Side-chain requirements for a minibinder against an Acetobacter oxidoreductase

A site that combines a strand edge with largely nonpolar helix surfaces poses two chemical problems: backbone groups need hydrogen-bond partners, and hydrophobic side chains need cover without stranding the polar groups beside them. The target here is an SDR family NAD(P)-dependent oxidoreductase from Acetobacter, possibly one domain of it, and the binder has 63 residues. All structures and binding outcomes are predicted, not measured.

Target sequence: FKIDVGPKCDGPFVIRGLGVANQTPAPATKEDPDKVLKLALVNYAQPVTLATAAAKSMIPRGHGSIALIGSVAGFYELPFAPSYSSSKAGLACFAEAARLGWAEHNINVTLIVPGFVDTPMSQRLKGERPFLVTAGNAAQYIMRAIARQEAECIFPWQFKALRVIERLLPSFARKRILLALKADQD

Starting binder: DDDKDDVYIISSDGEFLFEIFKNSDDVESIEVFKDDDGITVVIIKFKDGTTVIIIYFNDDYPL

Here is the predicted structure of the unmutated complex.
């Protein structure tokens, strides 16, 4: 996939390369359109393309297991990160659709939904990392969910509980909480 | 071409997955393969015989 927009500009109109980068979410009013496109490519288009290719190789074998790495951010309409949260939401939707559609081929799809994991990369993030999980425990949660062929693996349990609670909230309360989170990011 | 169910973990960030699994006491070996089409495959073999295959697009992120 390549995009070239007329005269060369190092700003928002030029997509340089096909590389994959983990991007820190940015406020919607200050998001760079090139970074928005890259987030969609990296967090959605590439993983679903690879998952589809893997599934095609599994069909002749009559079984397989695929795990897709989502994020708790994909469950919420984060006003400070609309590009990131929507890209992870799209991946989550794909994971559920693929799990249902590929079940006839004995291909399981598990969506892994991590919270904060203690890694050198996450130590560079600004802000708090509530309910931080060790890398070793994260590995155990992931492998157990895959072995049990679970549809979703949300860890740690605090985010799983939060998911249940927020599903019960009326829309106005949910929006008020999300906007309060945006104010903390400012 | 393997005797066990392969587990394919697909992520936008191979470094994140590498950091998660490299700290596991259960890992026996890690092999990295990069193809000419920009796809990286990491094969992790666990002591119990389980094989995990991580697939992502190449960028400037070697393991």
């Amino acid at each position: 996939f390549k995009i070239d927009v007329g005269p060369k500009c190092d700003g928002p109109f030029v997509i340089r390369g096909l590389g994959v980068a983990n991007q820190t979410p940015a406020p919607a009013t200050k998001e760079d359109p090139d970074k928005v496109l890259k987030l969609a490519l990296v967090n959605y288009a590439q993983p679903v393309t690879l998952a589809t290719a893997a599934a095609k190789s599994m069909i002749p074998r009559g079984h397989g297991s695929i795990a897709l790495i989502g994020s708790v951010a994909g469950f919420y309409e984060l006003p400070f990160a609309p590009s990131y949260s929507s890209s992870k939401a799209g991946l989550a939707c794909f994971a559920e659709a693929a799990r249902l559609g590929w079940a006839e081929h004995n291909i399981n799809v598990t969506l892994i939904v991590p919270g904060f994991v203690d890694t050198p990369m996450s130590q560079r993030l600004k802000g708090e990392r509530p309910f931080l999980v060790t890398a070793g425990n994260a590995a155990q949660y992931i492998m157990r969910a895959i072995a049990r062929q679970e549809a979703e693996c949300i860890f740690p349990w605090q985010f799983k509980a939060l998911r249940v609670i927020e599903r019960l909230l009326p829309s106005f309360a949910r929006k008020r909480i999300l906007l309060a989170l945006k104010a903390d990011q400012d | 071409d393997d005797d066990k169910d392969d587990v394919y973990i697909i992520s936008s960030d191979g470094e994140f997955l590498f950091e998660i699994f490299k700290n596991s006491d259960d890992v026996e070996s890690i092999e990295v393969f990069k193809d000419d089409d920009g796809i990286t495959v990491v094969i992790i073999k666990f002591k119990d015989g389980t094989t995990v295959i991580i697939i992502y697009f190449n960028d400037d992120y070697p393991l």

The starting binder pairs its first strand with target Ser65, Ala67 and Ile69, while its first helix lies against target residues including Val117, Thr119 and Ala139. Each step makes substitutions in the incumbent, the best design so far, and is compared with it.

Against the incumbent, the I10M/F21L variant ties on predicted affinity. In the binder's first strand, Met10 keeps target Leu50 and Ala51 but loses Pro47, Leu68 and the backbone bond to Ile69. Binder Leu21 covers target Ala139 and Met143 as the phenylalanine does. A new salt bridge from binder Asp13 to target Lys88 may offset the losses. The starting design stays.

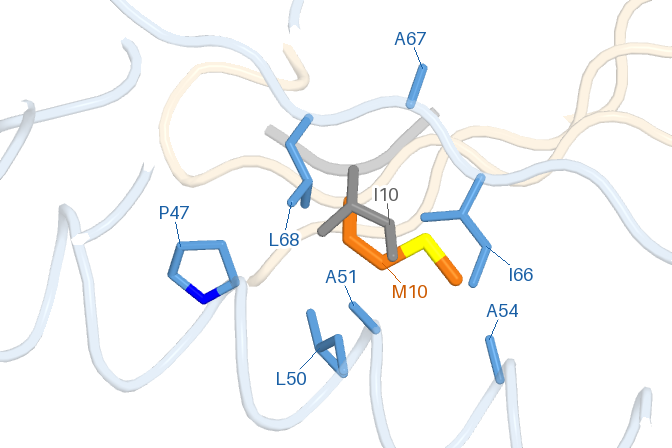
I10M near target Pro47, Leu50 and Ala51, with the old side chain gray, the new one orange and target residues blue. Throughout, dashed lines are the polar contacts of just the one model drawn; the text follows the consensus of the predictions, so the two can differ.

After D2S/I9P, the binder is predicted to bind more loosely, and the pair is dropped. Binder Asp2 has no stable target contact, whereas Ile9 rests against target Ala67, Ile69 and Ile146. The variant cannot be placed reliably. Proline lacks an amide hydrogen and fits strands poorly, so disruption of the pairing strand is a plausible cause.

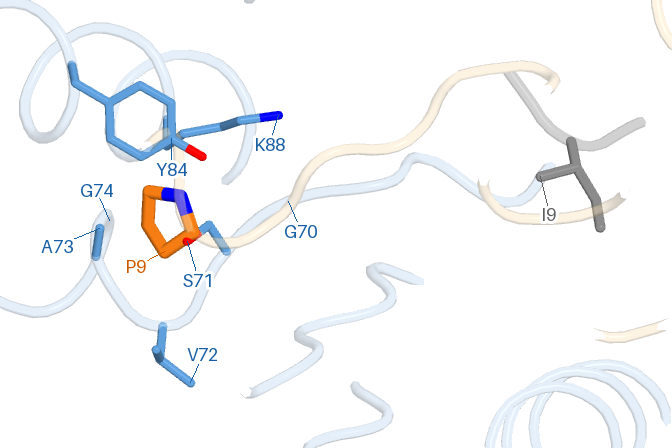
I9P, overlaid on the earlier pose, with target Ser71, Tyr84 and Lys88.

As far as modelled binding goes, L17M/S24Y is beneficial. Binder Ser24, in a loop, has no lasting contact, but Tyr24 lies against target Ala139, Gln140 and Met143. Binder Met17 retains the leucine's contact with target Ile69. Added cover of the target helix could explain the gain, although the pose shifts and neither substitution is tested alone. Both are carried forward.

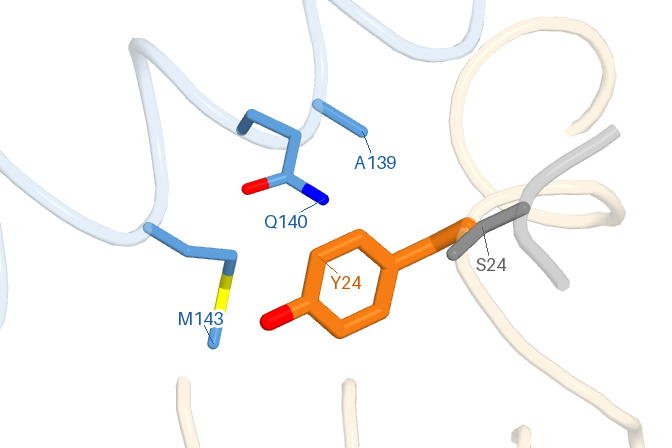
S24Y with target Ala139, Gln140 and Met143.

The S12L/T50I variant loses to the incumbent on predicted affinity and is set aside. Binder Leu12 extends the serine's contact with target Val42 to Asn43 and Pro47, while binder position 50 only grazes target Met143 in either form. Binder Val7 loses target Met143, and binder Ser11 loses target Ile69, suggesting that the bulkier loop displaces the adjoining strand.

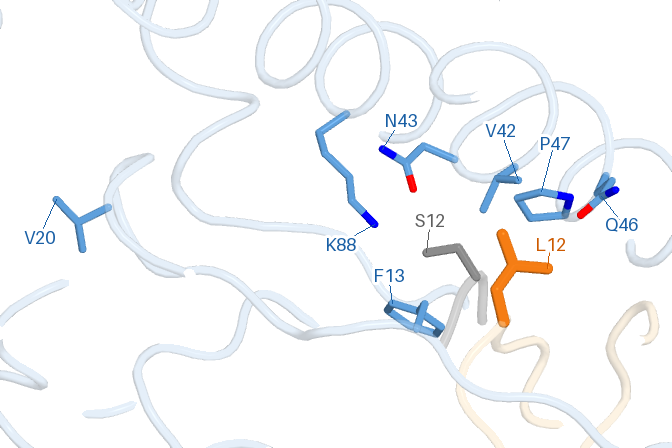
S12L with target Val42, Asn43 and Pro47.

With V7I/F16H, the binder is expected to bind more tightly, and this variant becomes the incumbent. Binder Ile7 presents a larger aliphatic group to the same target residues, Met143 and Ile146. In the binder helix, Phe16 lies against target Val117 and Thr119, whereas His16 contacts Thr119 and Met121 and hydrogen-bonds to Thr119. A polar ring may suit that threonine, but either substitution could supply the gain.

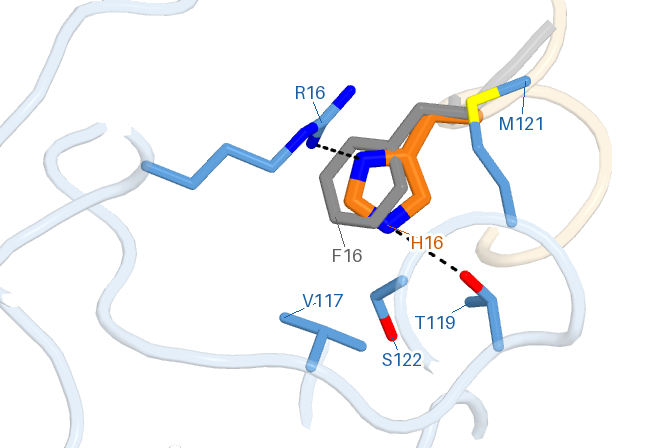
F16H with target Val117, Thr119 and Met121.

For predicted binding, Y8F/E15F is detrimental, and neither substitution is kept. Without the tyrosine hydroxyl, binder Phe8 loses the hydrogen bond to target Arg61, and it exchanges target Ala54 for Phe13 and Val14. Binder position 15 moves from target Met121 to Ile69 and Pro114. The backbone bonds at position 8 survive, so altered side-chain packing may account for the loss.

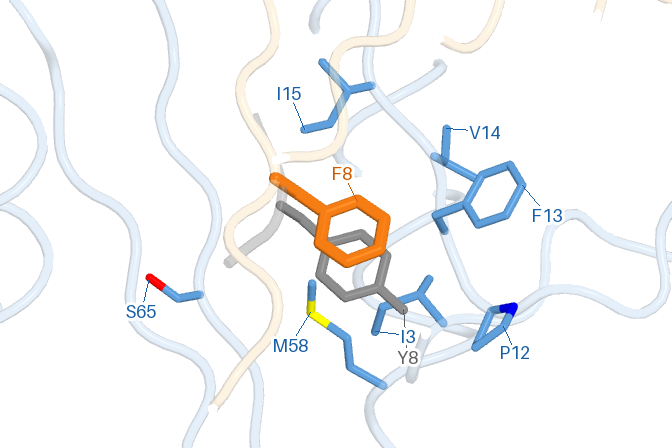
Y8F with target Phe13, Val14 and Met58.

Against the incumbent, Y56W/F57Y wins on computed affinity and is carried forward. Binder Trp56, like the tyrosine before it, only brushes target Leu50, and binder Tyr57 keeps the phenylalanine's contacts with target Gln46 and Leu50. The contacts do not explain the gain. Binder Tyr8 loses its hydrogen bond to target Arg61, so that bond appears dispensable.

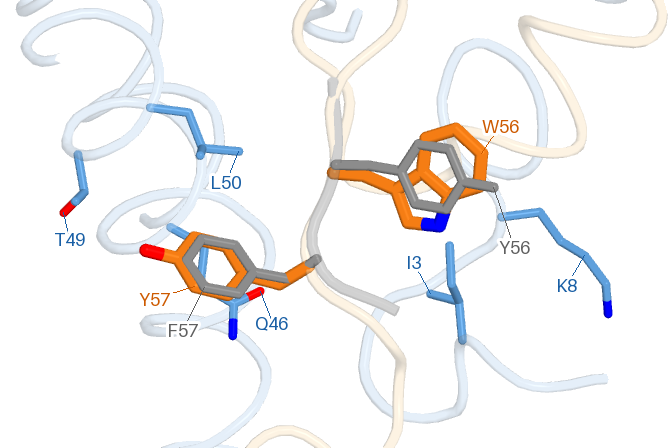
Y56W/F57Y with target Gln46, Thr49 and Leu50.

After F18E/D59N, the binder is predicted to bind about as before, and the incumbent stands. Binder position 18, in the helix, makes no persistent target contact with either side chain. Binder Asn59 gains a hydrogen bond to target Gln46 that the aspartate lacks, but a bond from a loop may do little more than replace one to water.

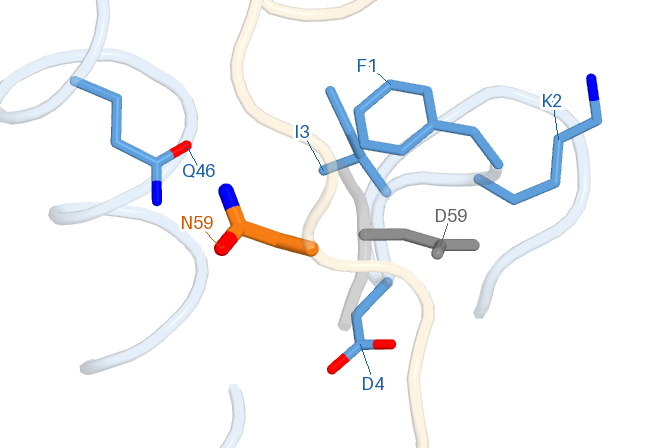
D59N with target Ile3, Asp4 and Gln46.

In terms of modelled binding, E19H/I39E is strongly detrimental and is discarded. In the incumbent, binder Glu19 lies against target Thr119 and Met121, and binder Ile39, in the third strand, against target Leu50. No reliable arrangement emerges for the variant. A carboxylate beside that leucine would probably be costly, although the histidine may also contribute.

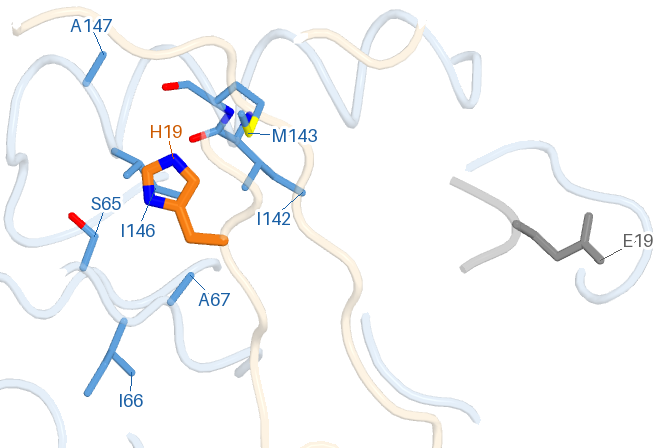
E19H, overlaid on the earlier pose, with target Ile142, Met143 and Ile146.

The I55E/D59N variant loses on predicted affinity and is not retained. Binder Ile55, in the fourth strand, covers target Leu50. In a shifted pose, Glu55 instead forms a salt bridge with target Arg16 and backbone bonds with target Ile15 and Gly17, while established contacts with target His63, Ile66 and Met143 are lost. Binder position 59 has no stable contact before or after. Since D59N also occurs in a tied variant, replacing the hydrophobic Ile55 is the likelier cause.

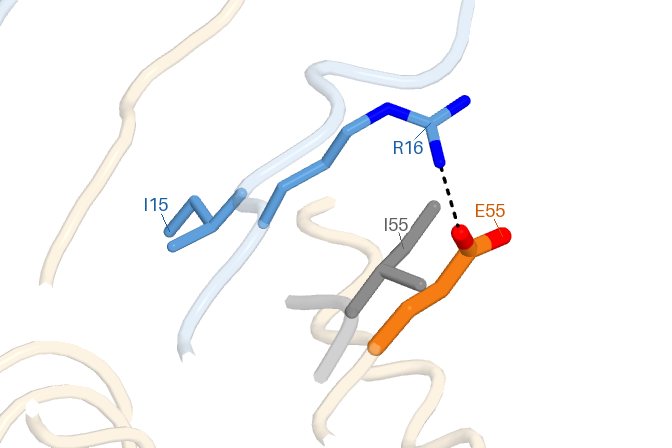
I55E, with the old binder overlaid on the new pose, near target Ile15 and Arg16.

Following D13V/I39Y, the binder is expected to bind more loosely, so the incumbent remains. Binder Val13 settles against target Met121, which the loop aspartate only skims, and binder Tyr39 keeps the isoleucine's contact with target Leu50. Binder His16 also gains target Val117. These contacts offer no clear reason for the loss.

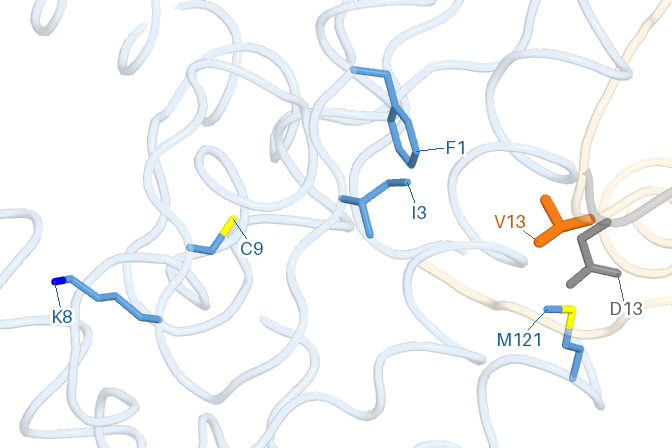
D13V with target Ile3, Cys9 and Met121.

As far as predicted binding goes, E19S/I55A is highly detrimental, and the pair is dropped. Binder Ser19 keeps target Thr119 but no longer reaches Met121, and binder Ala55 loses the isoleucine's contact with target Leu50. Both substitutions shorten an interface side chain, so reduced packing is a reasonable explanation, though their shares cannot be separated.

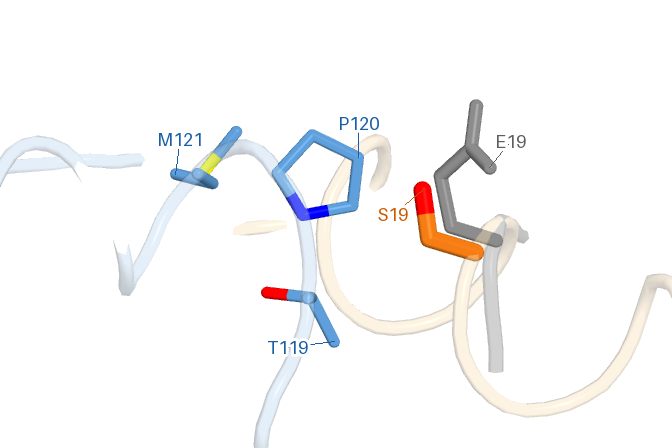
E19S with target Thr119, Pro120 and Met121.

The M17Q/E19D variant ties with the incumbent on computed affinity and does not replace it. Binder Gln17 meets target Ile69 as the methionine does, while binder Asp19 keeps target Thr119 and trades Met121 for Pro120. These helix positions appear to allow some variation in polarity and length.

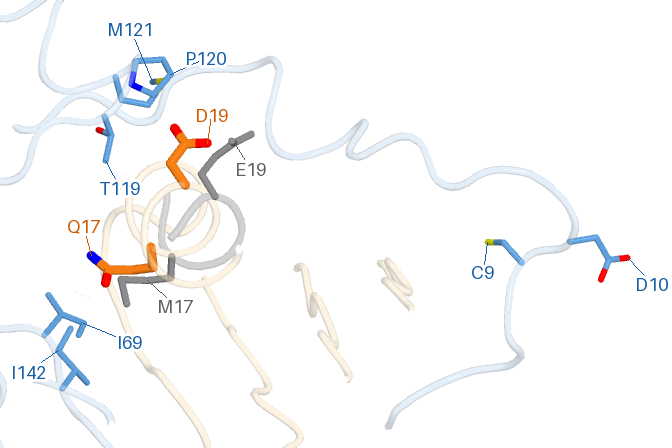
M17Q/E19D with target Ile69, Thr119, Pro120 and Met121.

After I7M/D13Y, the binder is predicted to bind much more loosely, and neither substitution is kept. Binder Met7 retains target Ile146 but exchanges Met143 for Ala147. Binder position 13 swaps a marginal contact with target Met121 for one with Ala21, and binder Tyr8 loses target Ala54. Losing a β-branched residue and enlarging the loop may each disturb the seating of the first strand.

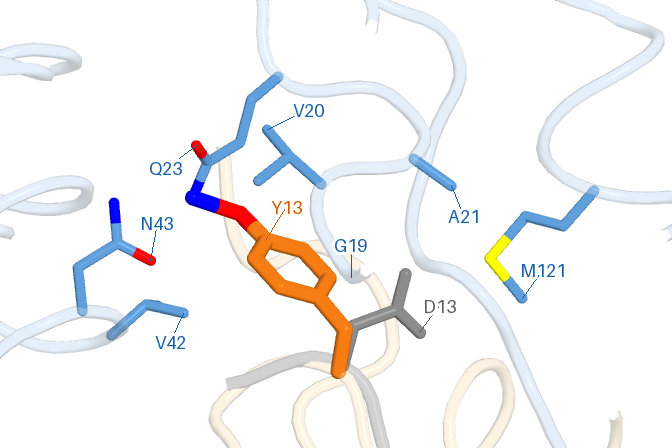
D13Y with target Val20, Ala21 and Met121.

For modelled binding, Y8P/E15K is strongly detrimental and is rejected. Binder Pro8 loses the tyrosine's backbone bonds to target Ser65 and Ala67 and its packing against Ala54, Met58 and Ile66, leaving only slight contact with Val14. Binder Lys15 scarcely reaches target Met121, which the glutamate contacts, and binder Ile10 and Ile39 both leave target Leu50. Proline's inability to donate a backbone hydrogen bond fits this result, but the charge reversal may add to it.

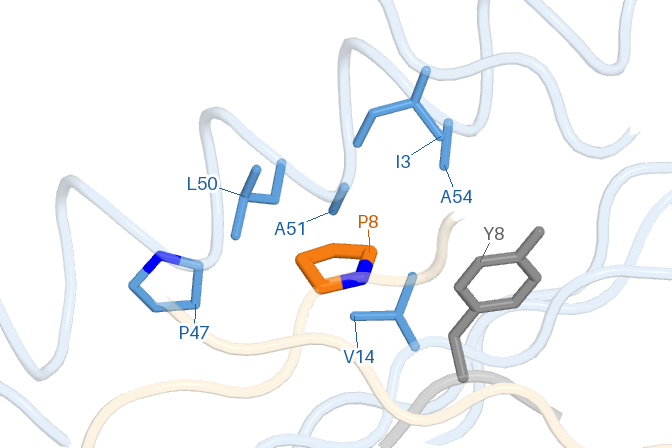
Y8P, with the old binder overlaid on the new pose, near target Val14, Leu50 and Ala54.

Against the incumbent, H16M/I20V is level on predicted affinity and is not adopted. Binder Met16 gives up the histidine's hydrogen bond to target Thr119 and only grazes Val117 and Thr119. Binder Val20 keeps target Ala138 and Ala139 but loses Val117. The tie suggests that the His16 hydrogen bond is not essential.

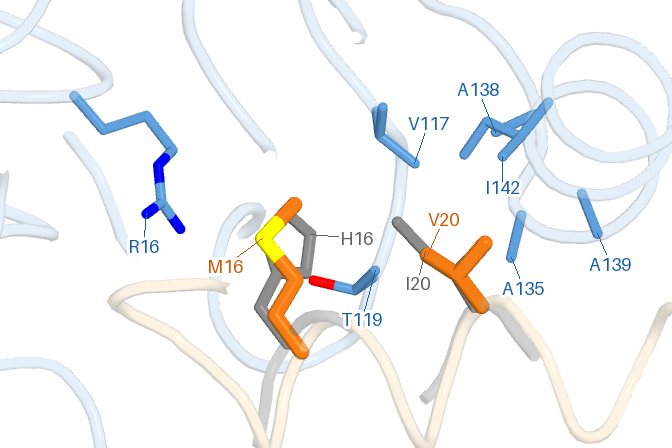
H16M/I20V with target Val117, Thr119, Ala138 and Ala139.

With D6P/N58P, the binder is expected to bind more tightly, and both substitutions enter the incumbent. Binder Asp6 lightly touches target Arg61 and Ser65, and Pro6 only Ser65. Binder position 58 has no steady contact in either form, but its neighbor Asp59 gains a backbone hydrogen bond to target Lys38. Both prolines sit in loops, where they may restrict the chain to a favorable shape without interrupting strand pairing.

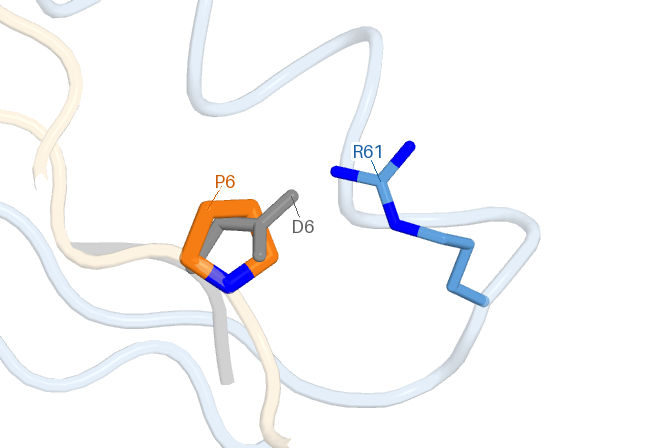
D6P with target Arg61.

In terms of predicted binding, D5P/E15K is severely detrimental, and the incumbent stays. Binder Asp5 packs against and hydrogen-bonds to target His63, while binder Glu15 only skims target Met121. The variant has no dependable placement. Removing the histidine's partner may matter, but E15K is common to this and an earlier large loss, so the proline cannot be singled out.

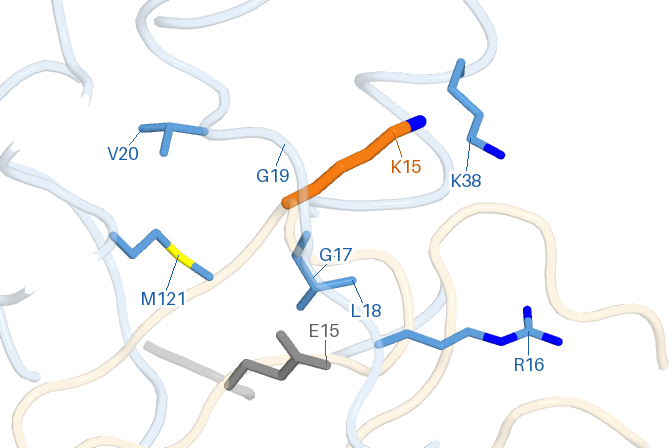
E15K, overlaid on the earlier pose, with target Arg16, Lys38 and Met121.

The best design overall carries D6P/V7I/F16H/L17M/S24Y/Y56W/F57Y/N58P. It is predicted to bind far better than the starting binder, and its interface is modelled with confidence.

Final binder: DDDKDPIYIISSDGEHMFEIFKNYDDVESIEVFKDDDGITVVIIKFKDGTTVIIIWYPDDYPL

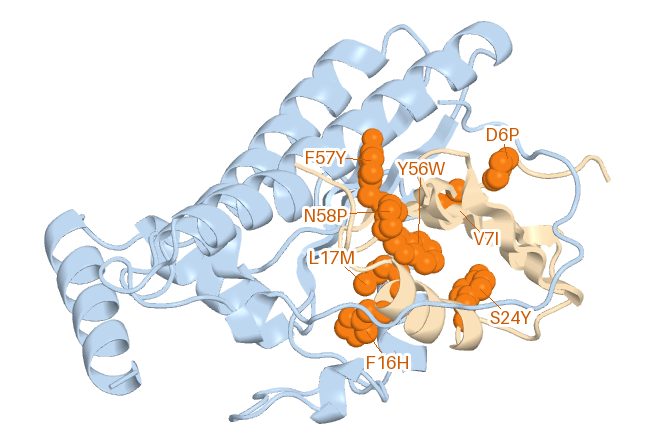
The final complex, with the target pale blue, the binder pale orange and side chains that differ from the start as orange spheres.

The predictions favor an intact first strand, with binder Tyr8 and Ile10 making backbone bonds to target Ser65, Ala67 and Ile69. Its side chains supply hydrophobic cover: a branched aliphatic residue at binder position 7 for target Met143 and Ile146, tyrosine at 8 for target Ala54, Met58 and Ile66, and aliphatic residues at 9 and 10 for target Ile69, Leu50 and Ala51.

On either side, the favored design surrounds target Leu50 with binder Ile39, Ile55 and an aromatic residue at 57, and covers the target helix bearing Ala139 and Met143 with nonpolar binder residues at 20 and 21 and tyrosine at 24. It keeps small polar residues at binder positions 12 and 13, aspartate at 5 beside target His63, and loop prolines at 6 and 58. Binder positions 16 and 17 appear more permissive.

The predictions disfavor variants with proline inside the pairing strand, a charged or shortened side chain facing target Leu50, larger or more hydrophobic residues at binder positions 12 and 13, or lysine at binder position 15. Because every substitution is made alongside another, these preferences for individual positions remain inferences.